# Nanobody substitutions against a CheX-like domain protein

The nanobody covered a patch of the target, a bacterial chemotaxis phosphatase CheX-like domain-containing protein, where helices, a strand and several loops meet. Methionine, valine and leucine side chains formed a hydrophobic surface, and the neighbouring loops supplied acidic groups.

Target sequence: MRHSVQEQLCSTFSEVVEKLTFMFGEVVPKDEARAPGRLFTQASMSFTGDLAGTLSVAVPSDTTAEIAANILGIEPEDIESEAMMNDALAEMLNVVCGHVIMAMVGADADFQLQTPVTDYVSEQQYDHMMASDDYATLLLDENPVFLGLILES

Starting nanobody (VHH): QLQLVETGGGLVKPGGSLRLSCVVSGFTVMVVNMAWVRQAPGKELEWVSDINPLNGAIYYADSVKGRFTISTDNAKNTLYLQMSSLKPEDTAVYYCARPRRNDRHSFKYWGQGTQVTVSS

Predicted structure:
């Protein structure tokens, strides 16, 4: 059940992210994404409508400048604040979310997206993402990424 | 392109069995409610059964309880209706449909239908 949803989630995420950032995603087993002690930044958002739930992405915090720069079309050293990095990650998630919903329930889906929020990932949240089947793990240009989806029934 | 394609209808004697299939493309069966509805000649559409694959909730119309079984095969993105102990009053065109999320009697998509005829 969950496997086919996770495959579609990961495929859509990789396609959107490649277009936005020119970074290549590869789904990997949890063991290959293990990064103890590494700081992650998480963006998360909820959505309602033809499909309802919560989508989240966690990336290593030290990659957010590259992600932001690629999205904005500027150099990483021109990223001036953590807020710019977090806003870019949130915008990436927003675009991914719309595409995920349409891939799952049709191109003419009706949905409402809530504004994404960002935060650092606690040790507890990292352990949860490593253990939970609600999270997929990818390498994005060799950086571990957690991608979570929880659907409301 | 969104498509729901029903197959498996036909002519069957009373007491017989049929399995209807609905192959879906353009959306994922596992994440939405799916339904079977039918229309007998000269009658209004009748809801037969629906399933929520996320939580496993299944419901049947009283007229088919104990005789029909709804199910999904998520790997094939396919909805099924196993019909047993068929009666002449089960004669109808059967449609695979996707209900709106909050209204099981309002449908966003449905197929062309497949004819089931139960006759001696």
């Amino acid at each position: 059940m969950r496997h086919s949803v996770q495959e579609q989630l990961c495929s859509t995420f990789s396609e959107v992210v490649e277009k936005l950032t020119f970074m290549f995603g590869e789904v990997v087993p949890k063991d290959e994404a293990r990064a103890p002690g590494r700081l992650f930044t998480q963006a998360s958002m909820s959505f309602t409508g033809d499909l309802a739930g919560t989508l989240s992405v966690a990336v290593p915090s030290d990659t957010t400048a590259e992600i932001a720069a690629n999205i904005l079309g500027i150099e990483p050293e021109d990223i001036e604040s953590e807020a710019m990095m977090n806003d870019a990650l949130a915008e990436m998630l927003n675009v991914v979310c719309g595409h995920v919903i349409m891939a799952m329930v049709g191109a003419d889906a009706d949905f409402q997206l809530q504004t994404p929020v960002t935060d650092y990932v606690s040790e507890q949240q990292y352990d949860h993402m490593m253990a939970s089947d609600d999270y997929a793990t990818l390498l994005l240009d060799e950086n571990p990424v957690f991608l979570g989806l929880i659907l409301e029934s | 392109q969104l498509q729901l394609v029903e197959t498996g209808g036909g002519l069957v004697k009373p007491g017989g069995s049929l399995r209807l299939s609905c192959v879906v493309s353009g959306f994922t069966v596992m994440v939405v409610n799916m339904a079977w509805v039918r229309q007998a000649p000269g009658k209004e559409l009748e809801w037969v059964s629906d399933i929520n694959p996320l939580n496993g909730a299944i419901y049947y119309a009283d007229s088919v309880k104990g005789r029909f079984t709804i199910s999904t095969d998520n790997a094939k993105n396919t909805l099924y209706l196993q019909m047993s102990s068929l009666k002449p009053e089960d004669t109808a065109v059967y449609y695979c449909a996707r209900p709106r999320r909050n209204d099981r009697h309002s449908f966003k998509y449905w197929g062309q239908g497949t004819q089931v005829t139960v006759s001696s």

Numbering is sequential along each chain and follows no antibody scheme. The binder's CDR1 lay against target Leu51, Met104, Val105 and Leu151, CDR2 reached the target's C-terminus, and CDR3 faced target Asp50, Asp108, Asp110 and Glu152. All structures and binding outcomes here were computed, and none was measured. Each variant was built on the running best, initially the starting nanobody, and compared with it.

## 1. Leucine 54 to phenylalanine, arginine 101 to leucine

This pair was expected to give a much weaker binder. In CDR2, Leu54 had rested against target Leu151 and Ser153, while Arg101 in CDR3 had formed a salt bridge with target Glu152. The variant had no reliable pose. Lost charge pairing or a crowded ring could have been responsible.

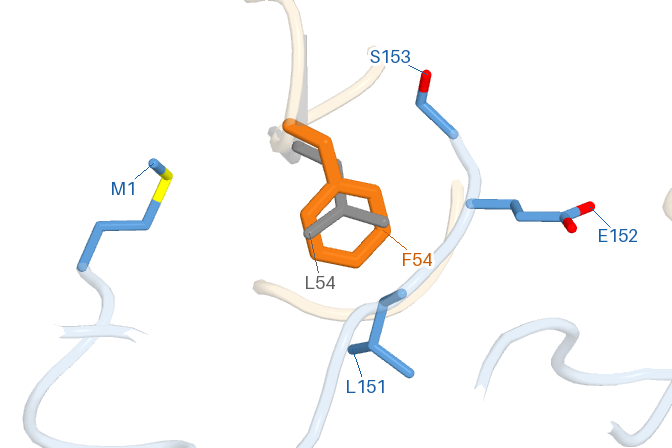
Leucine 54 to phenylalanine, with the old side chain in gray, the new one in orange, and target Met1, Leu151, Glu152 and Ser153 in blue. In every panel, a dashed line is a polar contact in that particular model; some don't hold up in repeat predictions, and the text doesn't count them.

## 2. Phenylalanine 27 to methionine

With methionine at 27, the nanobody was predicted to bind far more weakly. Phe27 in CDR1 had packed against target Val105, and the new complex could not be modelled confidently. Methionine is hydrophobic too, so the ring's shape or rigidity probably mattered.

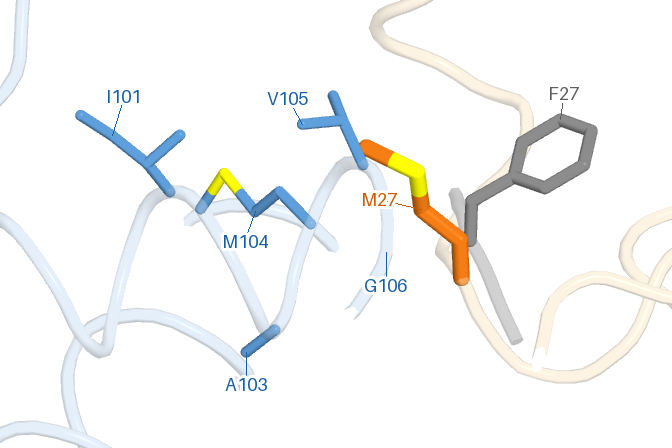
Phenylalanine 27 to methionine, near target Ile101, Met104 and Val105.

## 3. Threonine 28 to phenylalanine, valine 31 to histidine

A much weaker binder was expected from these two CDR1 substitutions. Thr28 had hydrogen-bonded to target Gln8 and met target Met104 through both packing and a backbone-to-backbone hydrogen bond. Val31 had nestled among target Leu51, Met104 and Leu151. No dependable pose emerged, perhaps because phenylalanine lacks a hydrogen-bonding side chain, or because histidine brought bulk and polarity to a greasy site.

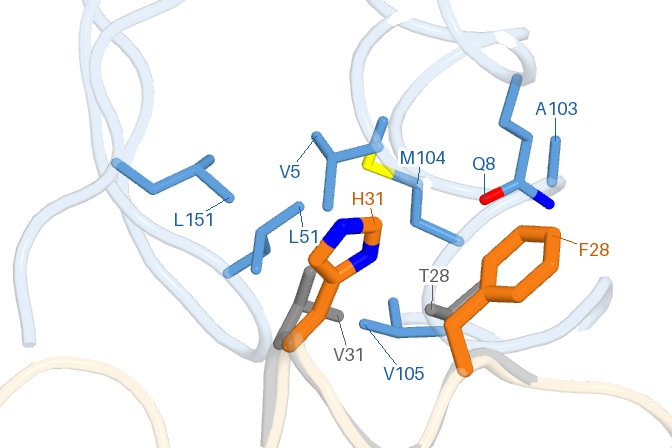
Threonine 28 to phenylalanine and valine 31 to histidine, with target Gln8, Leu51, Met104 and Leu151.

## 4. Phenylalanine 27 to leucine

Leucine at 27 was expected to make a far weaker binder. The model could not place the variant with confidence, so whether leucine still reached target Val105 was unclear. Together with the methionine result, this suggested that hydrophobicity alone could not replace the aromatic ring.

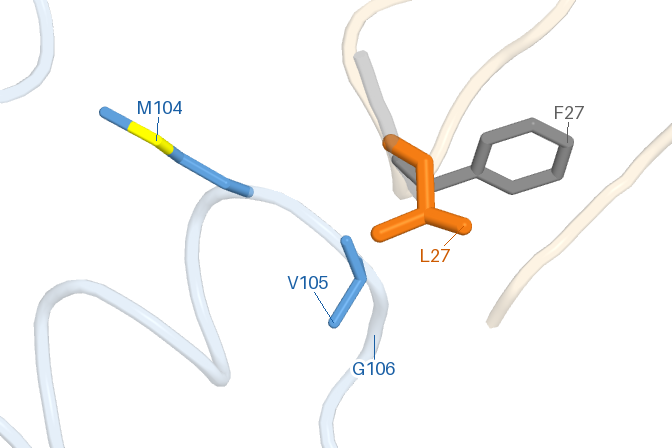
Phenylalanine 27 to leucine, beside target Met104, Val105 and Gly106.

## 5. Valine 31 to tyrosine

The tyrosine variant was predicted to be a much weaker binder. Valine's compact side chain had fitted against target Leu51, Met104 and Leu151, whereas tyrosine yielded no trustworthy pose. A large ring with a polar tip probably suited that site poorly.

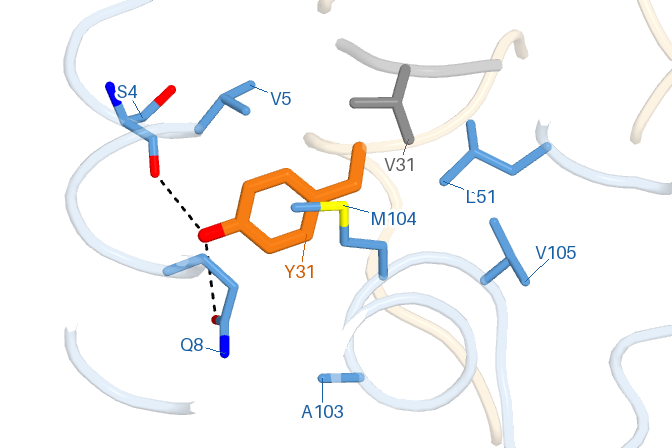
Valine 31 to tyrosine, among target Val5, Gln8, Leu51 and Met104.

## 6. Valine 31 to threonine, asparagine 55 to serine

Together these were expected to weaken binding greatly. Threonine has nearly valine's shape, but would have brought a hydroxyl to the target's hydrophobic cluster. Serine shortened a CDR2 side chain that had leaned on target Ser153. Burying the hydroxyl was a plausible cost, although the pose was uncertain and the two effects could not be separated.

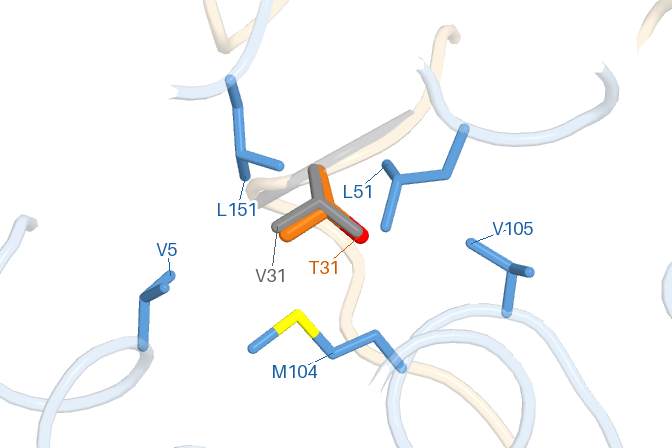
Valine 31 to threonine, with target Leu51, Met104 and Leu151.

## 7. Glycine 26 to valine, threonine 28 to phenylalanine

This variant was expected to be a far weaker binder. Gly26 in CDR1 had only grazed target Val105 and Gly106, while Thr28 had bonded to target Gln8 and Met104. No convincing complex was obtained. Valine may have restricted the loop, or phenylalanine may have disrupted the polar contacts.

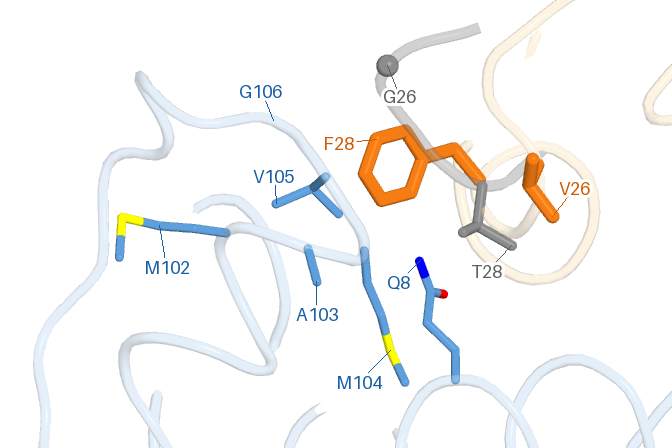
Glycine 26 to valine and threonine 28 to phenylalanine, near target Gln8, Met104, Val105 and Gly106.

## 8. Glycine 26 to aspartate

Aspartate at 26 gave a much weaker predicted binder. Glycine's faint contact with the target did little to explain this, and the variant's placement was unreliable. CDR1 may have needed glycine's backbone freedom, or the added charge may have been unwelcome near an acidic surface.

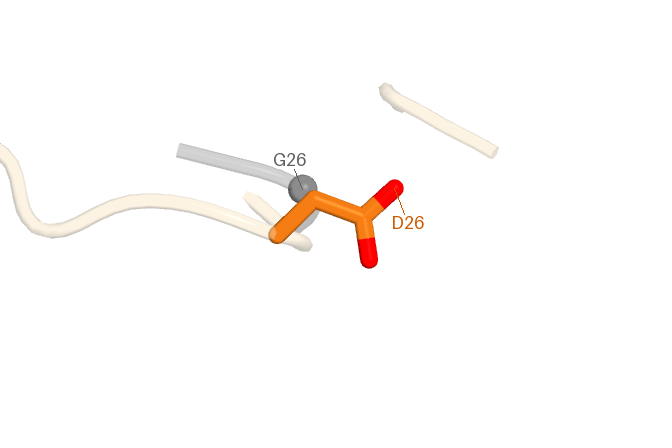
Glycine 26 to aspartate, with no target residue close enough to draw.

## 9. Phenylalanine 107 to valine

Valine at 107 was expected to make a stronger binder, and this variant became the running best. Neither side chain at this CDR3 position touched the target consistently. Elsewhere, binder Pro53 gained a backbone hydrogen bond to target Arg2, and binder Tyr109 added packing against target Asp108, while binder Met30 lost contact with target Met1. The benefit was probably indirect, through a shift in how the loops sat.

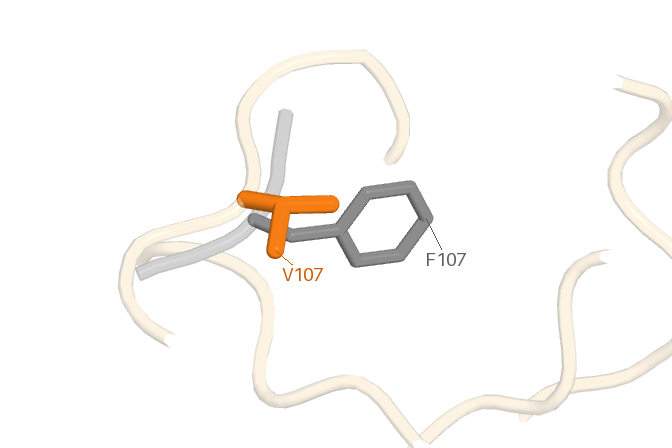
Phenylalanine 107 to valine, with no target residue within drawing range.

## 10. Arginine 98 to asparagine, arginine 100 to glutamate

A far weaker binder was predicted for this CDR3 pair. Arg98 had hydrogen-bonded to the backbone of target Val105, and Arg100 had formed a salt bridge with target Asp110. The variant could not be positioned reliably. Asparagine may have been too short to reach, and glutamate would likely have repelled the aspartate.

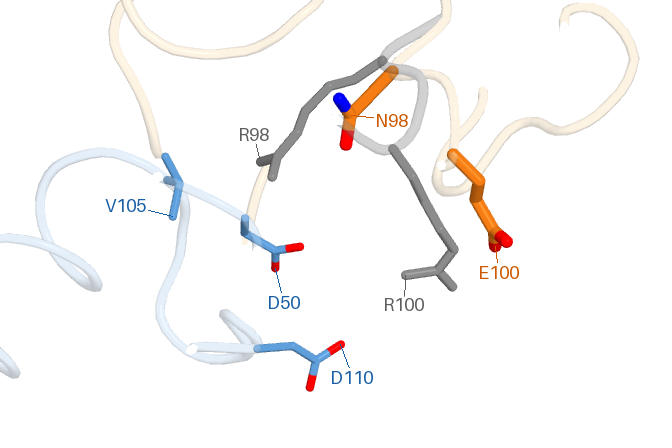
Arginine 98 to asparagine and arginine 100 to glutamate, with target Asp50, Val105 and Asp110.

## 11. Methionine 30 to isoleucine, arginine 101 to lysine

These substitutions were expected to produce a much weaker binder. Met30 in CDR1 had lain against target Arg2 and Val5, and Arg101 had paired with target Glu152. Hydrophobicity and charge were preserved, yet no reliable pose remained. Isoleucine's branching or the loss of arginine's broad guanidinium group may have mattered.

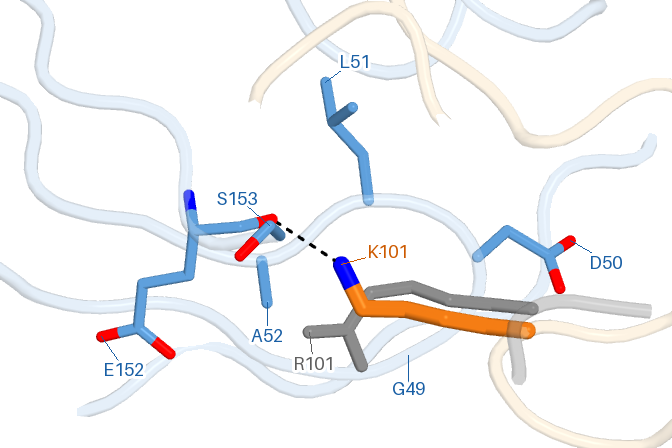
Arginine 101 to lysine, near target Gly49, Asp50 and Glu152.

## 12. Valine 31 to alanine, tyrosine 109 to arginine

Predicted binding was far weaker with this pair. Tyr109 in CDR3 had both hydrogen-bonded to and packed against target Asp108. Arginine could in principle pair with that aspartate, but no confident structure supported this. Alanine, meanwhile, probably underfilled the hydrophobic site that Val31 had occupied.

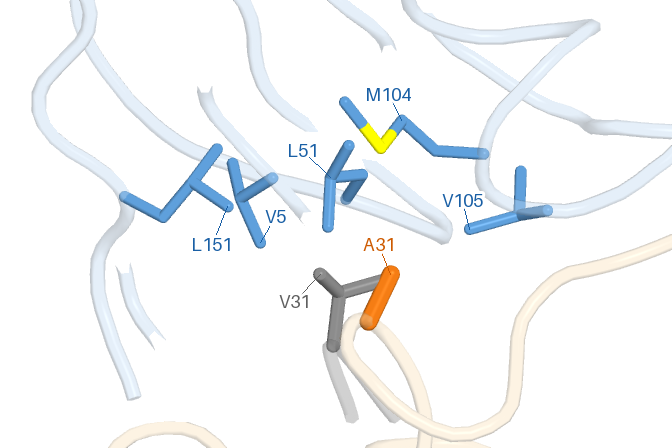
Valine 31 to alanine, beside target Leu51, Met104 and Leu151.

## 13. Threonine 28 to asparagine, asparagine 52 to valine

This variant was expected to be a stronger binder, and both substitutions joined Val107 in the running best. Asn28, another small polar residue, kept threonine's contacts with target Gln8 and Met104. Position 52 in CDR2 only brushed target Ser153 before and after. Binder Val31 gained packing against target Val5, while binder Met30 lost target Arg2 and Val5, and Pro53 lost its bond to that arginine. These exchanges did not clearly explain the gain or single out either substitution.

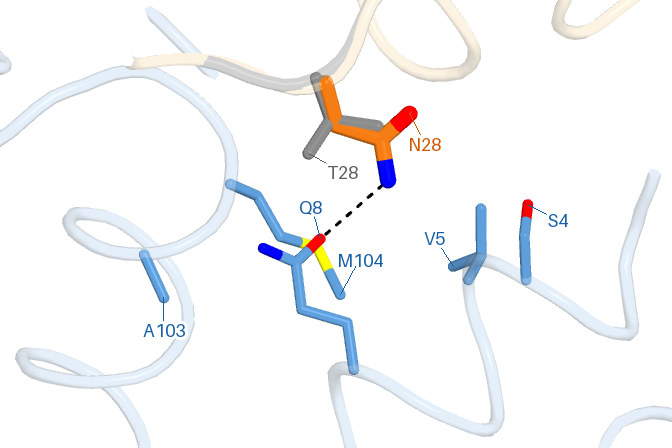
Threonine 28 to asparagine, with target Val5, Gln8 and Met104.

## 14. Valine 52 to asparagine, asparagine 55 to aspartate

An about equally strong binder was expected here, so the running best was unchanged. Asp55 kept asparagine's hydrogen bond and packing with target Ser153, which position 52 still barely reached. Binder Met30 regained target Arg2, and binder Lys108 lost its salt bridge with target Asp110. This edge seemed tolerant, although opposing effects could have cancelled.

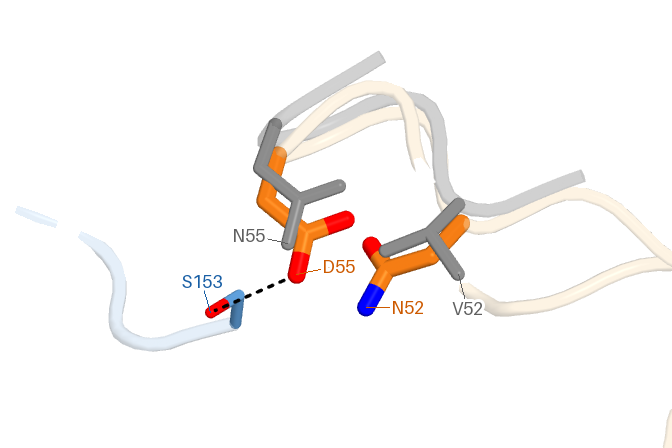
Valine 52 to asparagine and asparagine 55 to aspartate, beside target Ser153.

## 15. Phenylalanine 27 to histidine, arginine 98 to histidine

The double histidine variant was predicted to be a much weaker binder. Both original residues had engaged target Val105, Phe27 by packing and Arg98 by a hydrogen bond to its backbone. The new pose was too uncertain to interpret. Histidine is more polar than phenylalanine, and unlike arginine it is short and mostly neutral, so either substitution could have hurt.

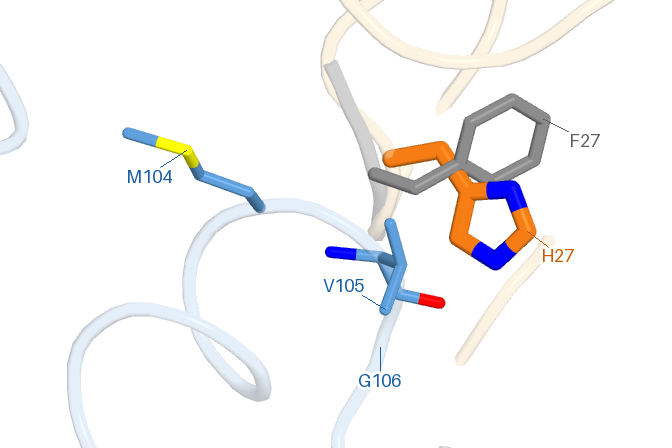
Phenylalanine 27 to histidine, near target Met104, Val105 and Gly106.

## 16. Alanine 57 to glutamate, proline 99 to leucine

A stronger binder was expected from this pair, and both substitutions entered the running best. Neither position 57 in CDR2 nor position 99 in CDR3 made steady target contact, before or after. Binder Val32 lost packing against target Val105, and binder Lys108 lost its salt bridge with target Asp110, so the contacts did not explain the gain. Replacing proline may have let CDR3 settle differently.

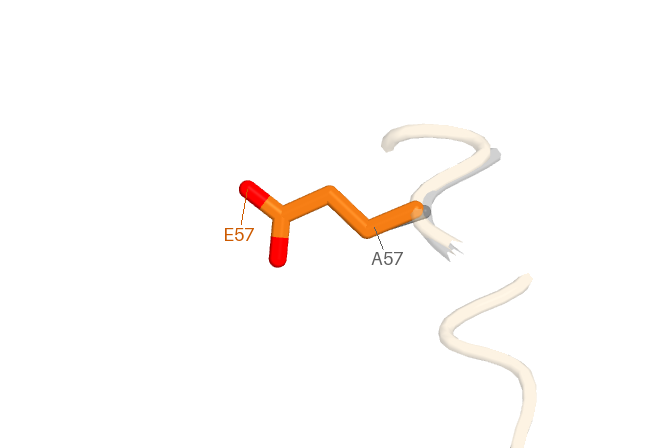
Alanine 57 to glutamate, with no target residue near enough to show.

## 17. Valine 52 to isoleucine, arginine 98 to threonine

This variant was expected to be a weaker binder and was not carried forward. Ile52 skimmed target Ser153 as valine had, but Thr98 lost the bond to target Val105 and made no steady contact. Binder Val31 also lost target Leu151. New contacts did not compensate: Val32 packed against target Val105, Arg101 bonded to the backbone of target Ser153, and Lys108 paired with target Asp108. Losing arginine's reach was the likelier cause, though it was not tested alone.

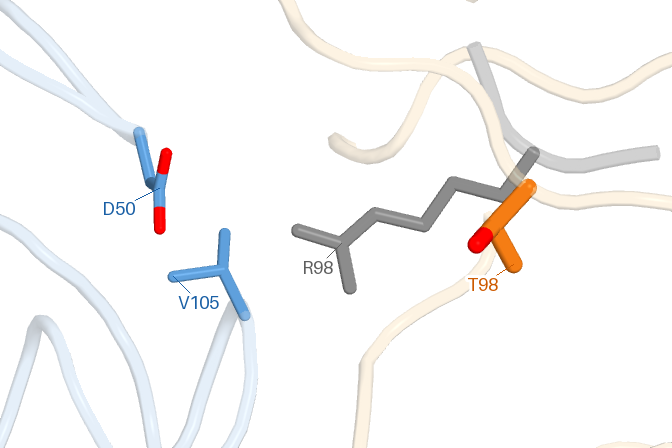
Arginine 98 to threonine, with target Asp50 and Val105.

## The overall best and what the target wants

The best design was variant 16: QLQLVETGGGLVKPGGSLRLSCVVSGFNVMVVNMAWVRQAPGKELEWVSDIVPLNGEIYYADSVKGRFTISTDNAKNTLYLQMSSLKPEDTAVYYCARLRRNDRHSVKYWGQGTQVTVSS

It carried Asn28, Val52, Glu57, Leu99 and Val107, and was expected to be a far stronger binder than the start, with a moderately confident predicted interface. Among these five residues, only Asn28 made substantial target contact.

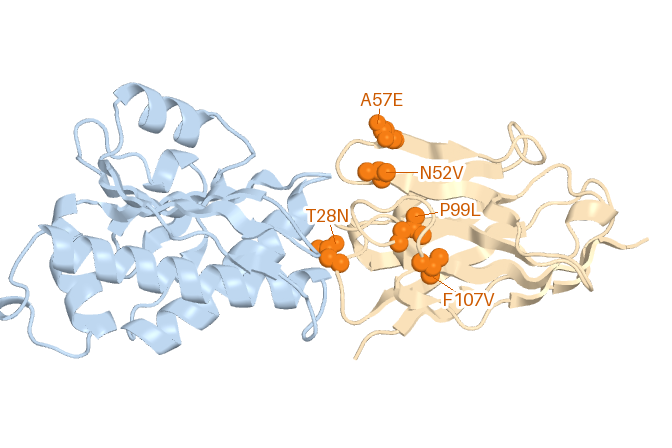
The whole final complex, with the target in pale blue, the binder in pale orange, and side chains that differ from the start as orange spheres.

The predictions favored a CDR1 closely fitted to the hydrophobic patch: glycine at 26, a phenyl ring at 27 against target Val105, a small hydrogen-bonding residue at 28 for target Gln8, and valine at 31 among target Leu51, Met104 and Leu151. In CDR2, the best design kept Leu54 and Asn55 against the target's C-terminus.

In CDR3, they favored long basic side chains and hydrogen-bond donors. Arg98 reached the backbone of target Val105, Lys108 paired with target Asp50, and Tyr109 bonded to target Asp108. Arg101, initially paired with target Glu152, ended up bonded to the backbone of target Gly49.

The predictions most clearly disfavored aspartate at 26, methionine or leucine at 27, and tyrosine at 31. Paired substitutions also argued, less directly, against phenylalanine at 28, other replacements of Val31, and removal of the contacting CDR3 arginines. The favored approach was to preserve this contact chemistry and vary loop positions that touched the target little or not at all.